Target, a bacterial pyruvate kinase C-terminal domain-containing protein: MGIRQVVVASSHGDTARQAQALFAPRGIRVIAVTISHAWEDKGWCMDEATRTELRDLGITVLTGIHALGDGVPSAFSRQHGGRSPDEIVRDTLYRFCQGMKVAVECALMAADAGVLDTGAEAIAIAGSGDGADTAIVCKPACAQNFLSFEVLEILAKPRRP

Starting design, a 63-residue minibinder: MRRSKTERLRFKFSARRSSGGGVVIPEKEVEVEVDDDDDPEEIARKFSEAMARARAEVLAALQ

The binder's helix lies across a largely hydrophobic target surface formed by Ile3, Leu22, Phe23, Ile28, Ile123, Ile125 and Leu155, and reaches target Ala132 and Asp133. Its first strand rests against target Gln18 and Leu22. All structures and binding effects described here are predicted, not measured. Mutations always refer to the binder, and each variant is built on and compared with the working design, the best so far.

Pro40Tyr + Ala44Tyr + Arg45Tyr replaces helix residues that touch target Ile3 and Ile28, Ile123, and Leu155, respectively. The calculation strongly disfavors it and finds no reliable binding arrangement. Three large rings probably cannot fit along this close-fitting face.

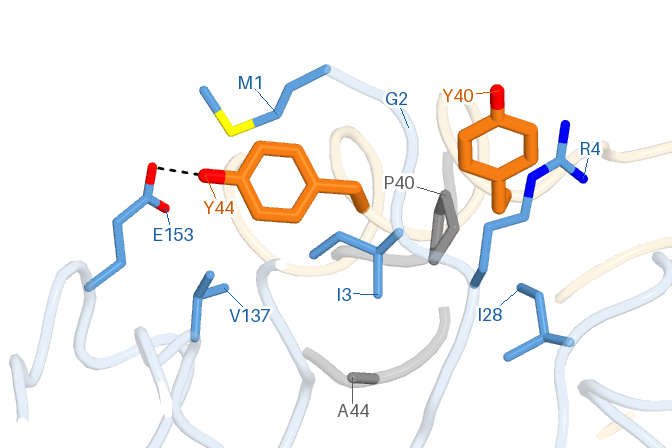
Pro40Tyr and Ala44Tyr near target Ile3, Ile28 and Val137, with old side chains gray, new ones orange and target residues blue. Only one of the repeated predictions is pictured each time, with dashes for its possible hydrogen bonds; some don't hold up in repeat predictions, and the text doesn't count them.

In Arg16Lys + Phe47Met + Glu49Asp, the main contact residue is Phe47, which lies against target Gln18, Leu22, Ile125 and Ala132. Glu49 grazes the target, and Arg16 has no stable partner. The variant is disfavored. Met47 gains target Ala19 but loses Ile125 and Ala132, suggesting that a flexible chain fills this hollow less well than a ring.

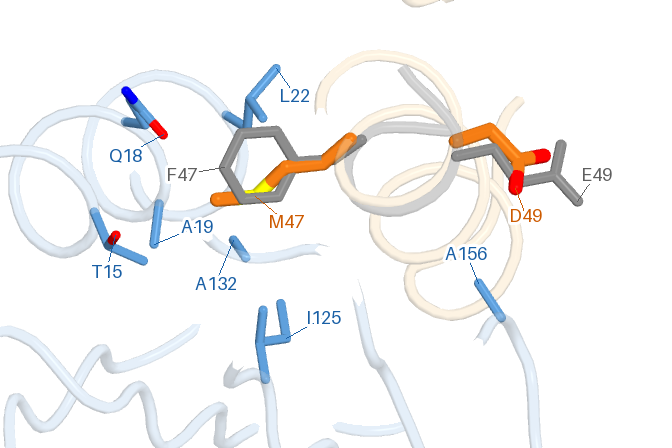
Phe47Met and Glu49Asp with target Gln18, Leu22, Ile125 and Ala156.

Phe11Ser + Arg16Tyr + Glu41Tyr changes the ring on target Gln18 and Leu22, the free arginine, and the glutamate against target Ile3 and Leu155. The calculation disfavors it. Both tyrosines add contacts, but Ser11 makes none and binder Leu9 leaves target Leu22. Losing that hydrophobic cover may outweigh the gains.

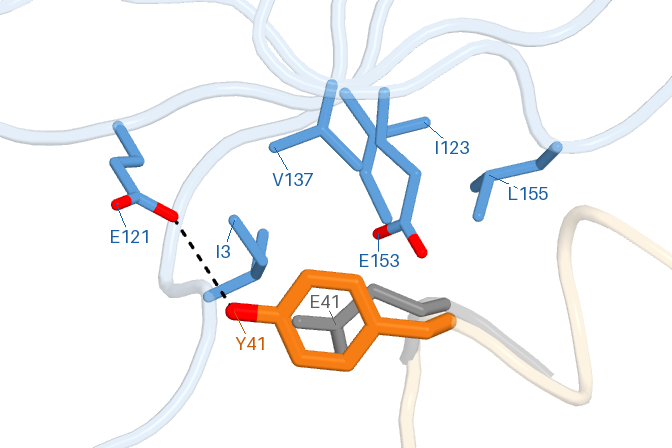
Glu41Tyr beside target Ile3, Val137 and Leu155.

Lys12Leu + Asp36Glu + Arg55Lys alters three residues that only brush the target, at Gln18, Arg26, and Ser128 and Asp133, respectively. It is favored by the calculation and becomes the working design. Lys55 hydrogen-bonds to the backbone of target Ser128, Asp130 and Gly131 and forms a salt bridge with Asp133, while binder Phe13 and Arg16 engage target Asp130. A compact ammonium group suits a cluster of backbone oxygens beside an acid. This is the likeliest explanation, since Leu12 and Glu36 remain marginal, though it is not isolated.

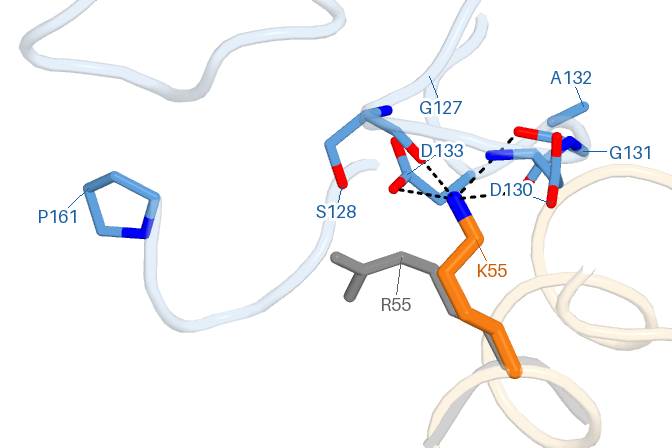
Arg55Lys with target Ser128, Asp130, Gly131 and Asp133.

Phe47Tyr + Arg53Ala changes the ring in the hollow by target Leu22 and an arginine without steady contacts. The calculation favors this pair, and both mutations are carried forward. Tyr47 keeps most of the packing and hydrogen-bonds to target Gln18, which also gains a bond to the backbone of binder Leu12. The hydroxyl plausibly satisfies the hollow's polar rim, although Ala53 could contribute by stabilizing the helix.

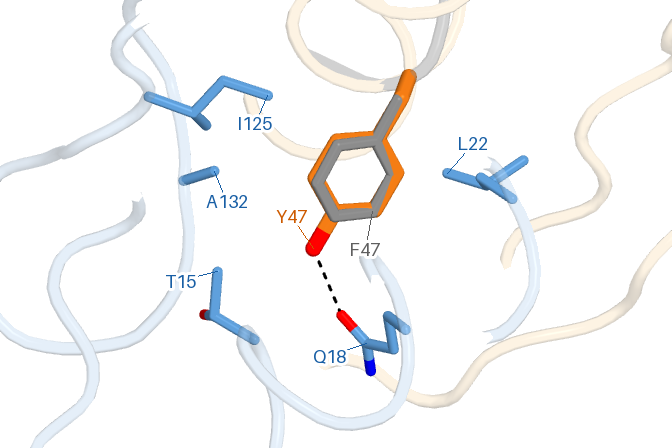
Phe47Tyr among target Gln18, Leu22, Ile125 and Ala132.

Phe11Tyr + Glu49Leu + Lys55Gln involves the ring on target Gln18, Ala21 and Leu22, a peripheral glutamate, and the lysine bound to the target's Ser128–Asp133 loop. This combination is disfavored. Tyr11 bonds to target Gln18 but leaves Ala21 and Leu22, and Leu49 touches Ala156. Gln55 bonds to target Ser128 and Asp133, but a neutral amide probably cannot replace the salt bridge and backbone bonds.

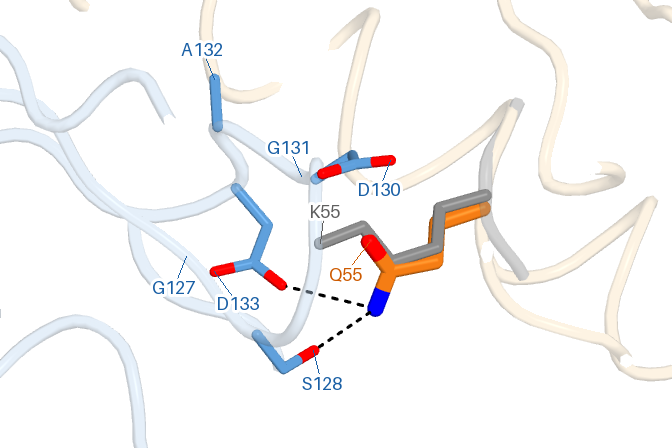
Lys55Gln beside target Ser128, Gly131 and Asp133.

Glu41Tyr + Met51Leu + Lys55Arg replaces the glutamate on target Ile3 and Leu155, a methionine grazing Gln18 and Ala132, and the loop-bound lysine. It is strongly disfavored by the calculation. Tyr41 and Leu51 add contacts. Arg55 keeps the salt bridge but trades the loop's backbone for that of target Arg160 and Pro161, while binder Phe11 and Leu12 lose contacts. Positive charge alone appears insufficient here.

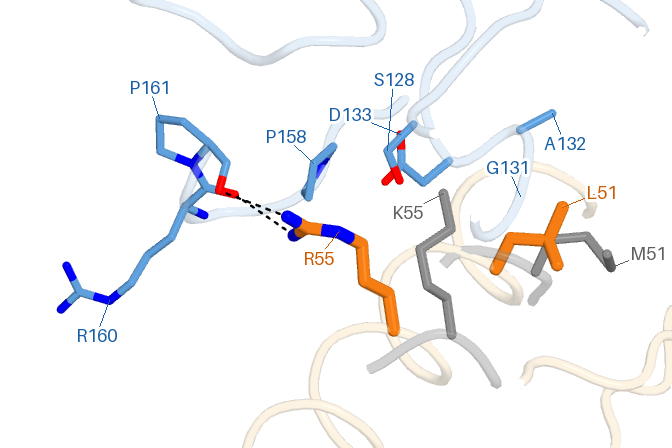
Lys55Arg and Met51Leu near target Ala132, Asp133, Arg160 and Pro161.

Leu9Val + Lys55Gln pairs a change at a leucine skimming target Ala21 and Leu22 with replacement of the loop-bound lysine. The calculation disfavors it. Val9 meets target Leu22, but Gln55 bonds only to Ser128, and binder Phe13 leaves target Asp130 and Gly131. The lysine may help hold the loop against the binder's strand.

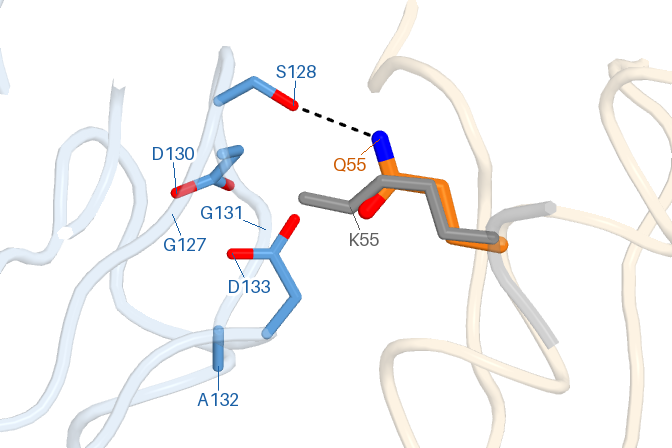
Lys55Gln with target Ser128, Asp130 and Asp133.

Glu41Ser + Lys55Gln changes the same lysine and the glutamate against target Ile3 and Leu155. This too is disfavored. The shorter Ser41 reaches only target Leu155, and binder Phe13 and Arg16 lose contacts with Asp130, consistent with a looser hold on the loop.

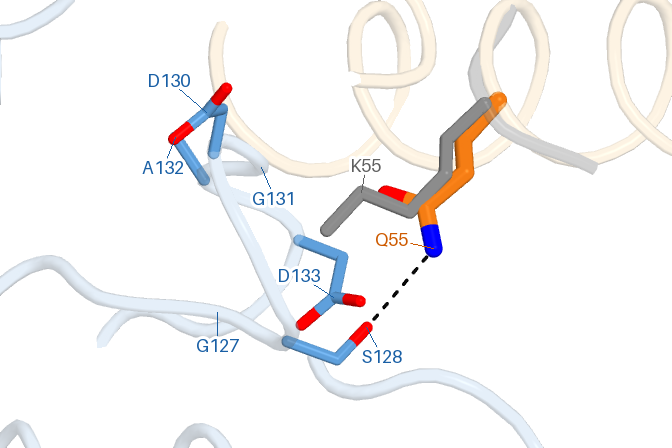
Lys55Gln facing target Gly127, Ser128 and Asp133.

Leu9Val + Phe11Tyr + Lys55Gln alters both strand residues near target Leu22, along with the loop-bound lysine. The result is disfavored by the calculation. Val9 touches target Gln18 and Leu22, but Tyr11 and Gln55 scarcely reach the target. Every Gln55 variant so far fares worse, which implicates that shared mutation without isolating it.

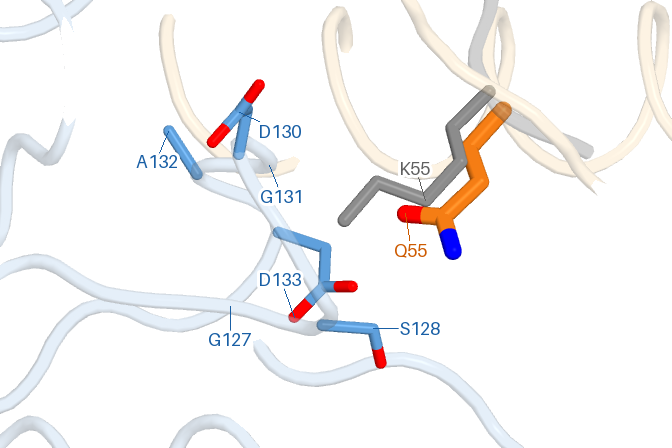
Lys55Gln near target Ser128, Ala132 and Asp133.

Glu27Ser + Ser48Ala changes a residue away from the interface and a serine lightly touching target Ile125, Ala132 through Ala135, and Ala156. The calculation is essentially indifferent, and the working design stays. Ala48 rests on target Thr134, so the serine's hydroxyl seems dispensable.

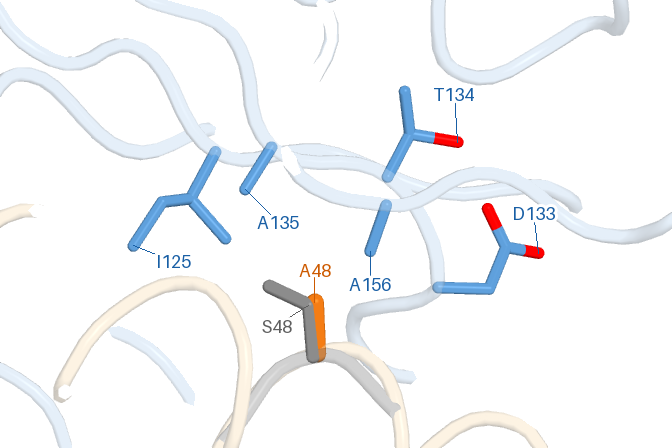
Ser48Ala beside target Asp133, Thr134 and Ala135.

Arg16Tyr + Arg17Ile + Ser48Glu replaces that serine and two arginines in the binder's loop. Arg16 now touches target His12 and forms a salt bridge with Asp14, Arg17 lies on Trp44 and bonds to Gly129, and both backbones bond to Asp130. The variant is strongly disfavored, with no dependable placement on the target. Removing two positive charges from an acidic patch could be responsible, as could crowding a glutamate beside target Asp133.

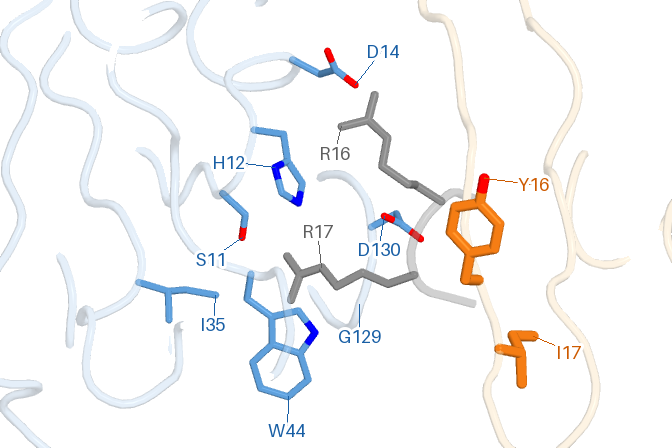
Arg17Ile and Arg16Tyr laid onto the working design's pose, near target His12, Asp14, Trp44 and Asp130.

Arg16Tyr + Ala52Lys + Lys55Tyr changes the arginine paired with target Asp14 and two residues contacting target Asp133. The calculation disfavors it. Lys52 adds contacts with target Lys157 and Pro158, but Tyr16 keeps only His12 and Tyr55 has no steady partner. The additions apparently do not repay two lost salt bridges.

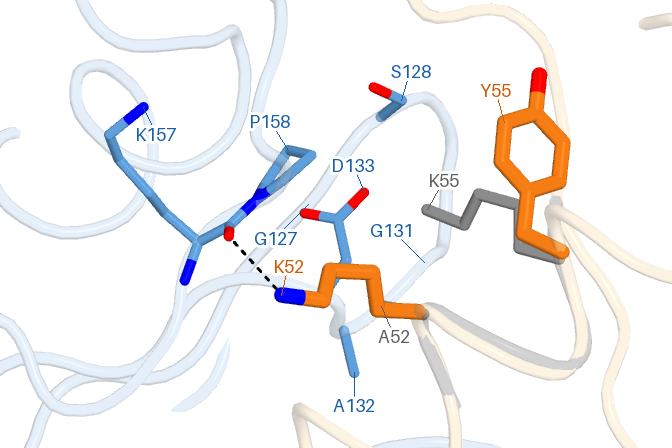
Lys55Tyr and Ala52Lys near target Ser128, Asp133, Lys157 and Pro158.

Arg17Asn + Ser18Tyr replaces the arginine on target Trp44 and a serine whose backbone bonds to target Asp130. The pair is disfavored. Tyr18 bonds to target Ser128, but the Trp44 contact and both backbone bonds to Asp130 disappear. Asparagine is probably too short to take over from arginine.

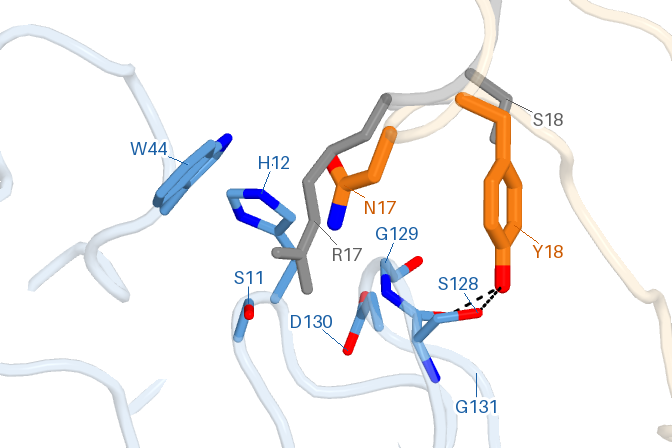
Arg17Asn and Ser18Tyr with target Trp44, Ser128, Gly129 and Asp130.

Arg16Met + Glu36Val + Tyr47Arg changes the partner of target Asp14, a glutamate grazing Arg26, and the ring bonded to Gln18. The calculation strongly disfavors it and cannot settle on a complex. Burying a charge in the hydrophobic hollow is a likely cause, compounded by the loss of Arg16.

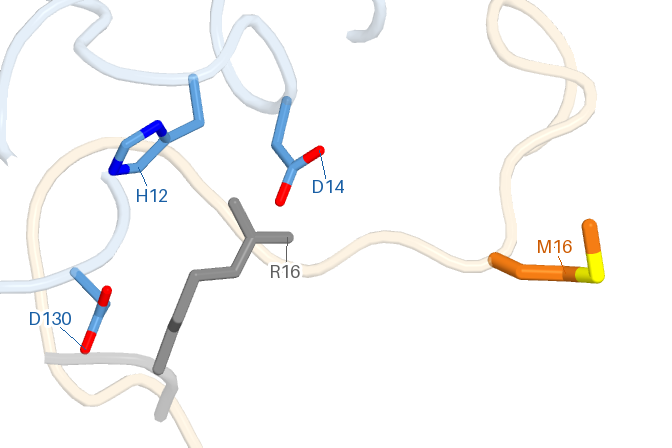
Arg16Met laid onto the working design's pose, beside target His12, Asp14 and Asp130.

Arg16Lys + Ile43Gly alters the same arginine and the isoleucine nestled among target Leu22, Phe23 and Arg26. It is strongly disfavored. Lys16 finds no lasting partner despite its charge, Gly43 only skims target Leu22, and binder Phe11 and Leu12 lose contacts. Glycine probably leaves a cavity and weakens the helix.

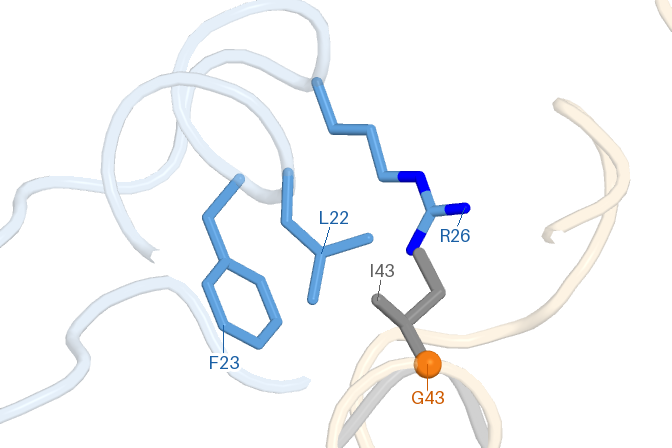
Ile43Gly with target Leu22, Phe23 and Arg26.

Arg16Gln + Ile43Phe revisits those two contact residues. Again the calculation strongly disfavors the result. Gln16 is unengaged, and Phe43 keeps target Phe23 and Arg26 but loses Leu22, as does binder Phe11. Isoleucine's shape may matter, although both variants at position 43 also lack Arg16.

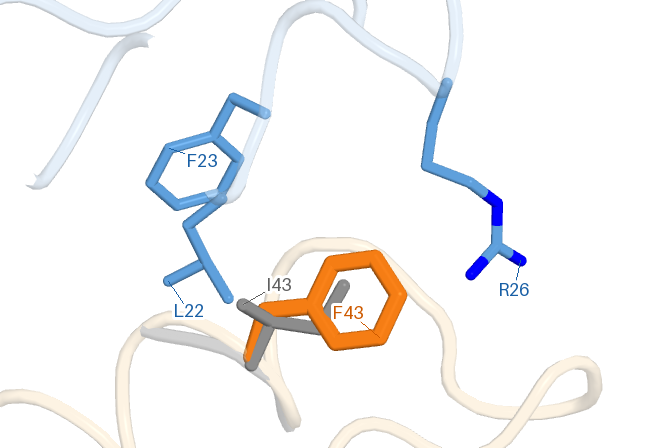
Ile43Phe against target Leu22, Phe23 and Arg26.

Glu41Ile + Tyr47Leu + Lys55Asp replaces the residues on target Ile3 and Leu155, in the hollow, and at the target loop. This set is strongly disfavored. Ile41 adds target Val137, but Leu47 retains only Leu22, and Asp55 sits close to target Asp133. Repulsion in place of a salt bridge likely compounds the poorer packing.

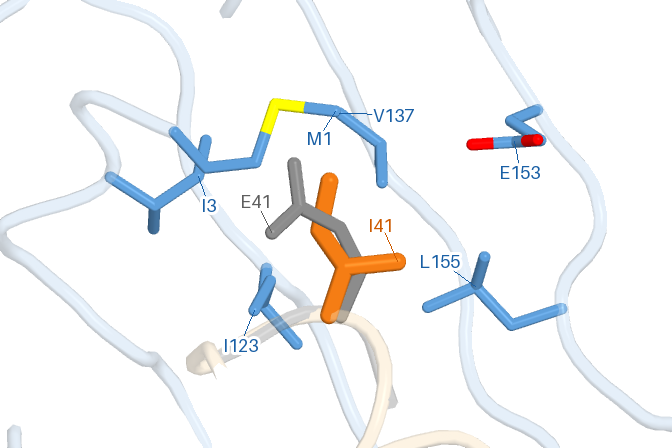
Glu41Ile among target Ile3, Val137 and Leu155.

Phe13Tyr + Tyr47Leu + Ser48Thr changes the ring on target Asp130 and Gly131, the ring in the hollow, and the lightly touching serine. The calculation disfavors it. Tyr13 bonds to the backbone of target Asp130 and Thr48 packs more extensively, but Leu47 loses Ile125, Ala132 and the Gln18 hydrogen bond. An underfilled hollow again seems costly.

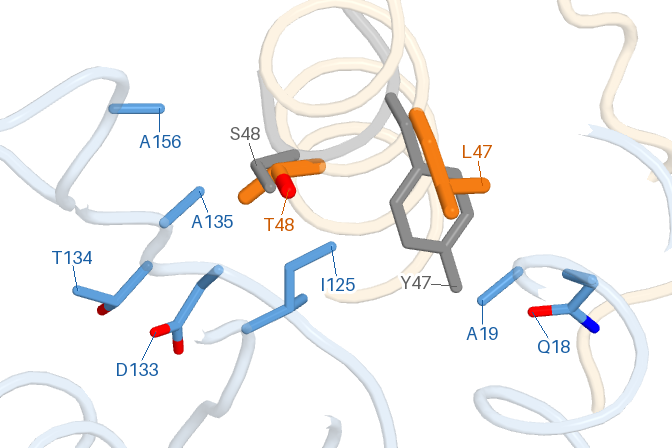
Ser48Thr and Tyr47Leu near target Gln18, Ile125, Thr134 and Ala156.

The best design overall carries Lys12Leu + Asp36Glu + Phe47Tyr + Arg53Ala + Arg55Lys. It is favored over the start, and its interface is predicted with confidence.

Final sequence: MRRSKTERLRFLFSARRSSGGGVVIPEKEVEVEVDEDDDPEEIARKYSEAMAAAKAEVLAALQ

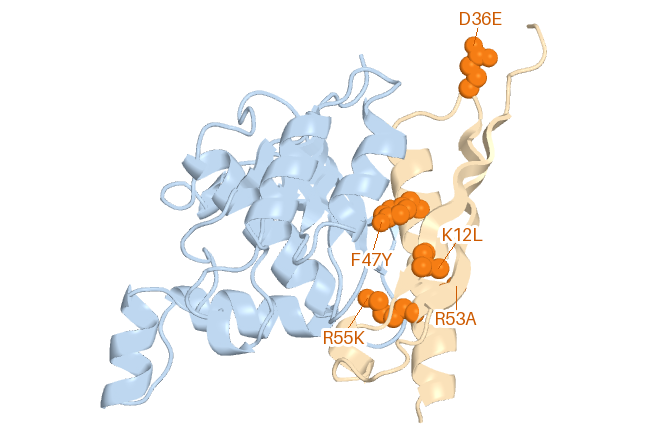
The final complex, with the target pale blue, the binder pale orange and side chains that differ from the start as orange spheres.

The predictions favor a binder that covers the hydrophobic surface while holding the target's Ser128–Asp133 loop. Position 47 prefers an aromatic ring, best a tyrosine that reaches target Gln18, and position 55 prefers lysine, which engages both Asp133 and the loop's backbone. Binder Phe11 and Ile43 cover target Leu22, Phe13 rests on the loop, and Arg16 and Arg17 meet target Asp14 and Trp44. Position 48 accepts serine or alanine. The calculations argue against crowding positions 40, 44 and 45 with rings, placing acids near target Asp133, putting a charged or non-aromatic side chain at 47, and giving up these anchors for extra peripheral contacts. Because the mutations come in groups, each single-position preference remains an inference.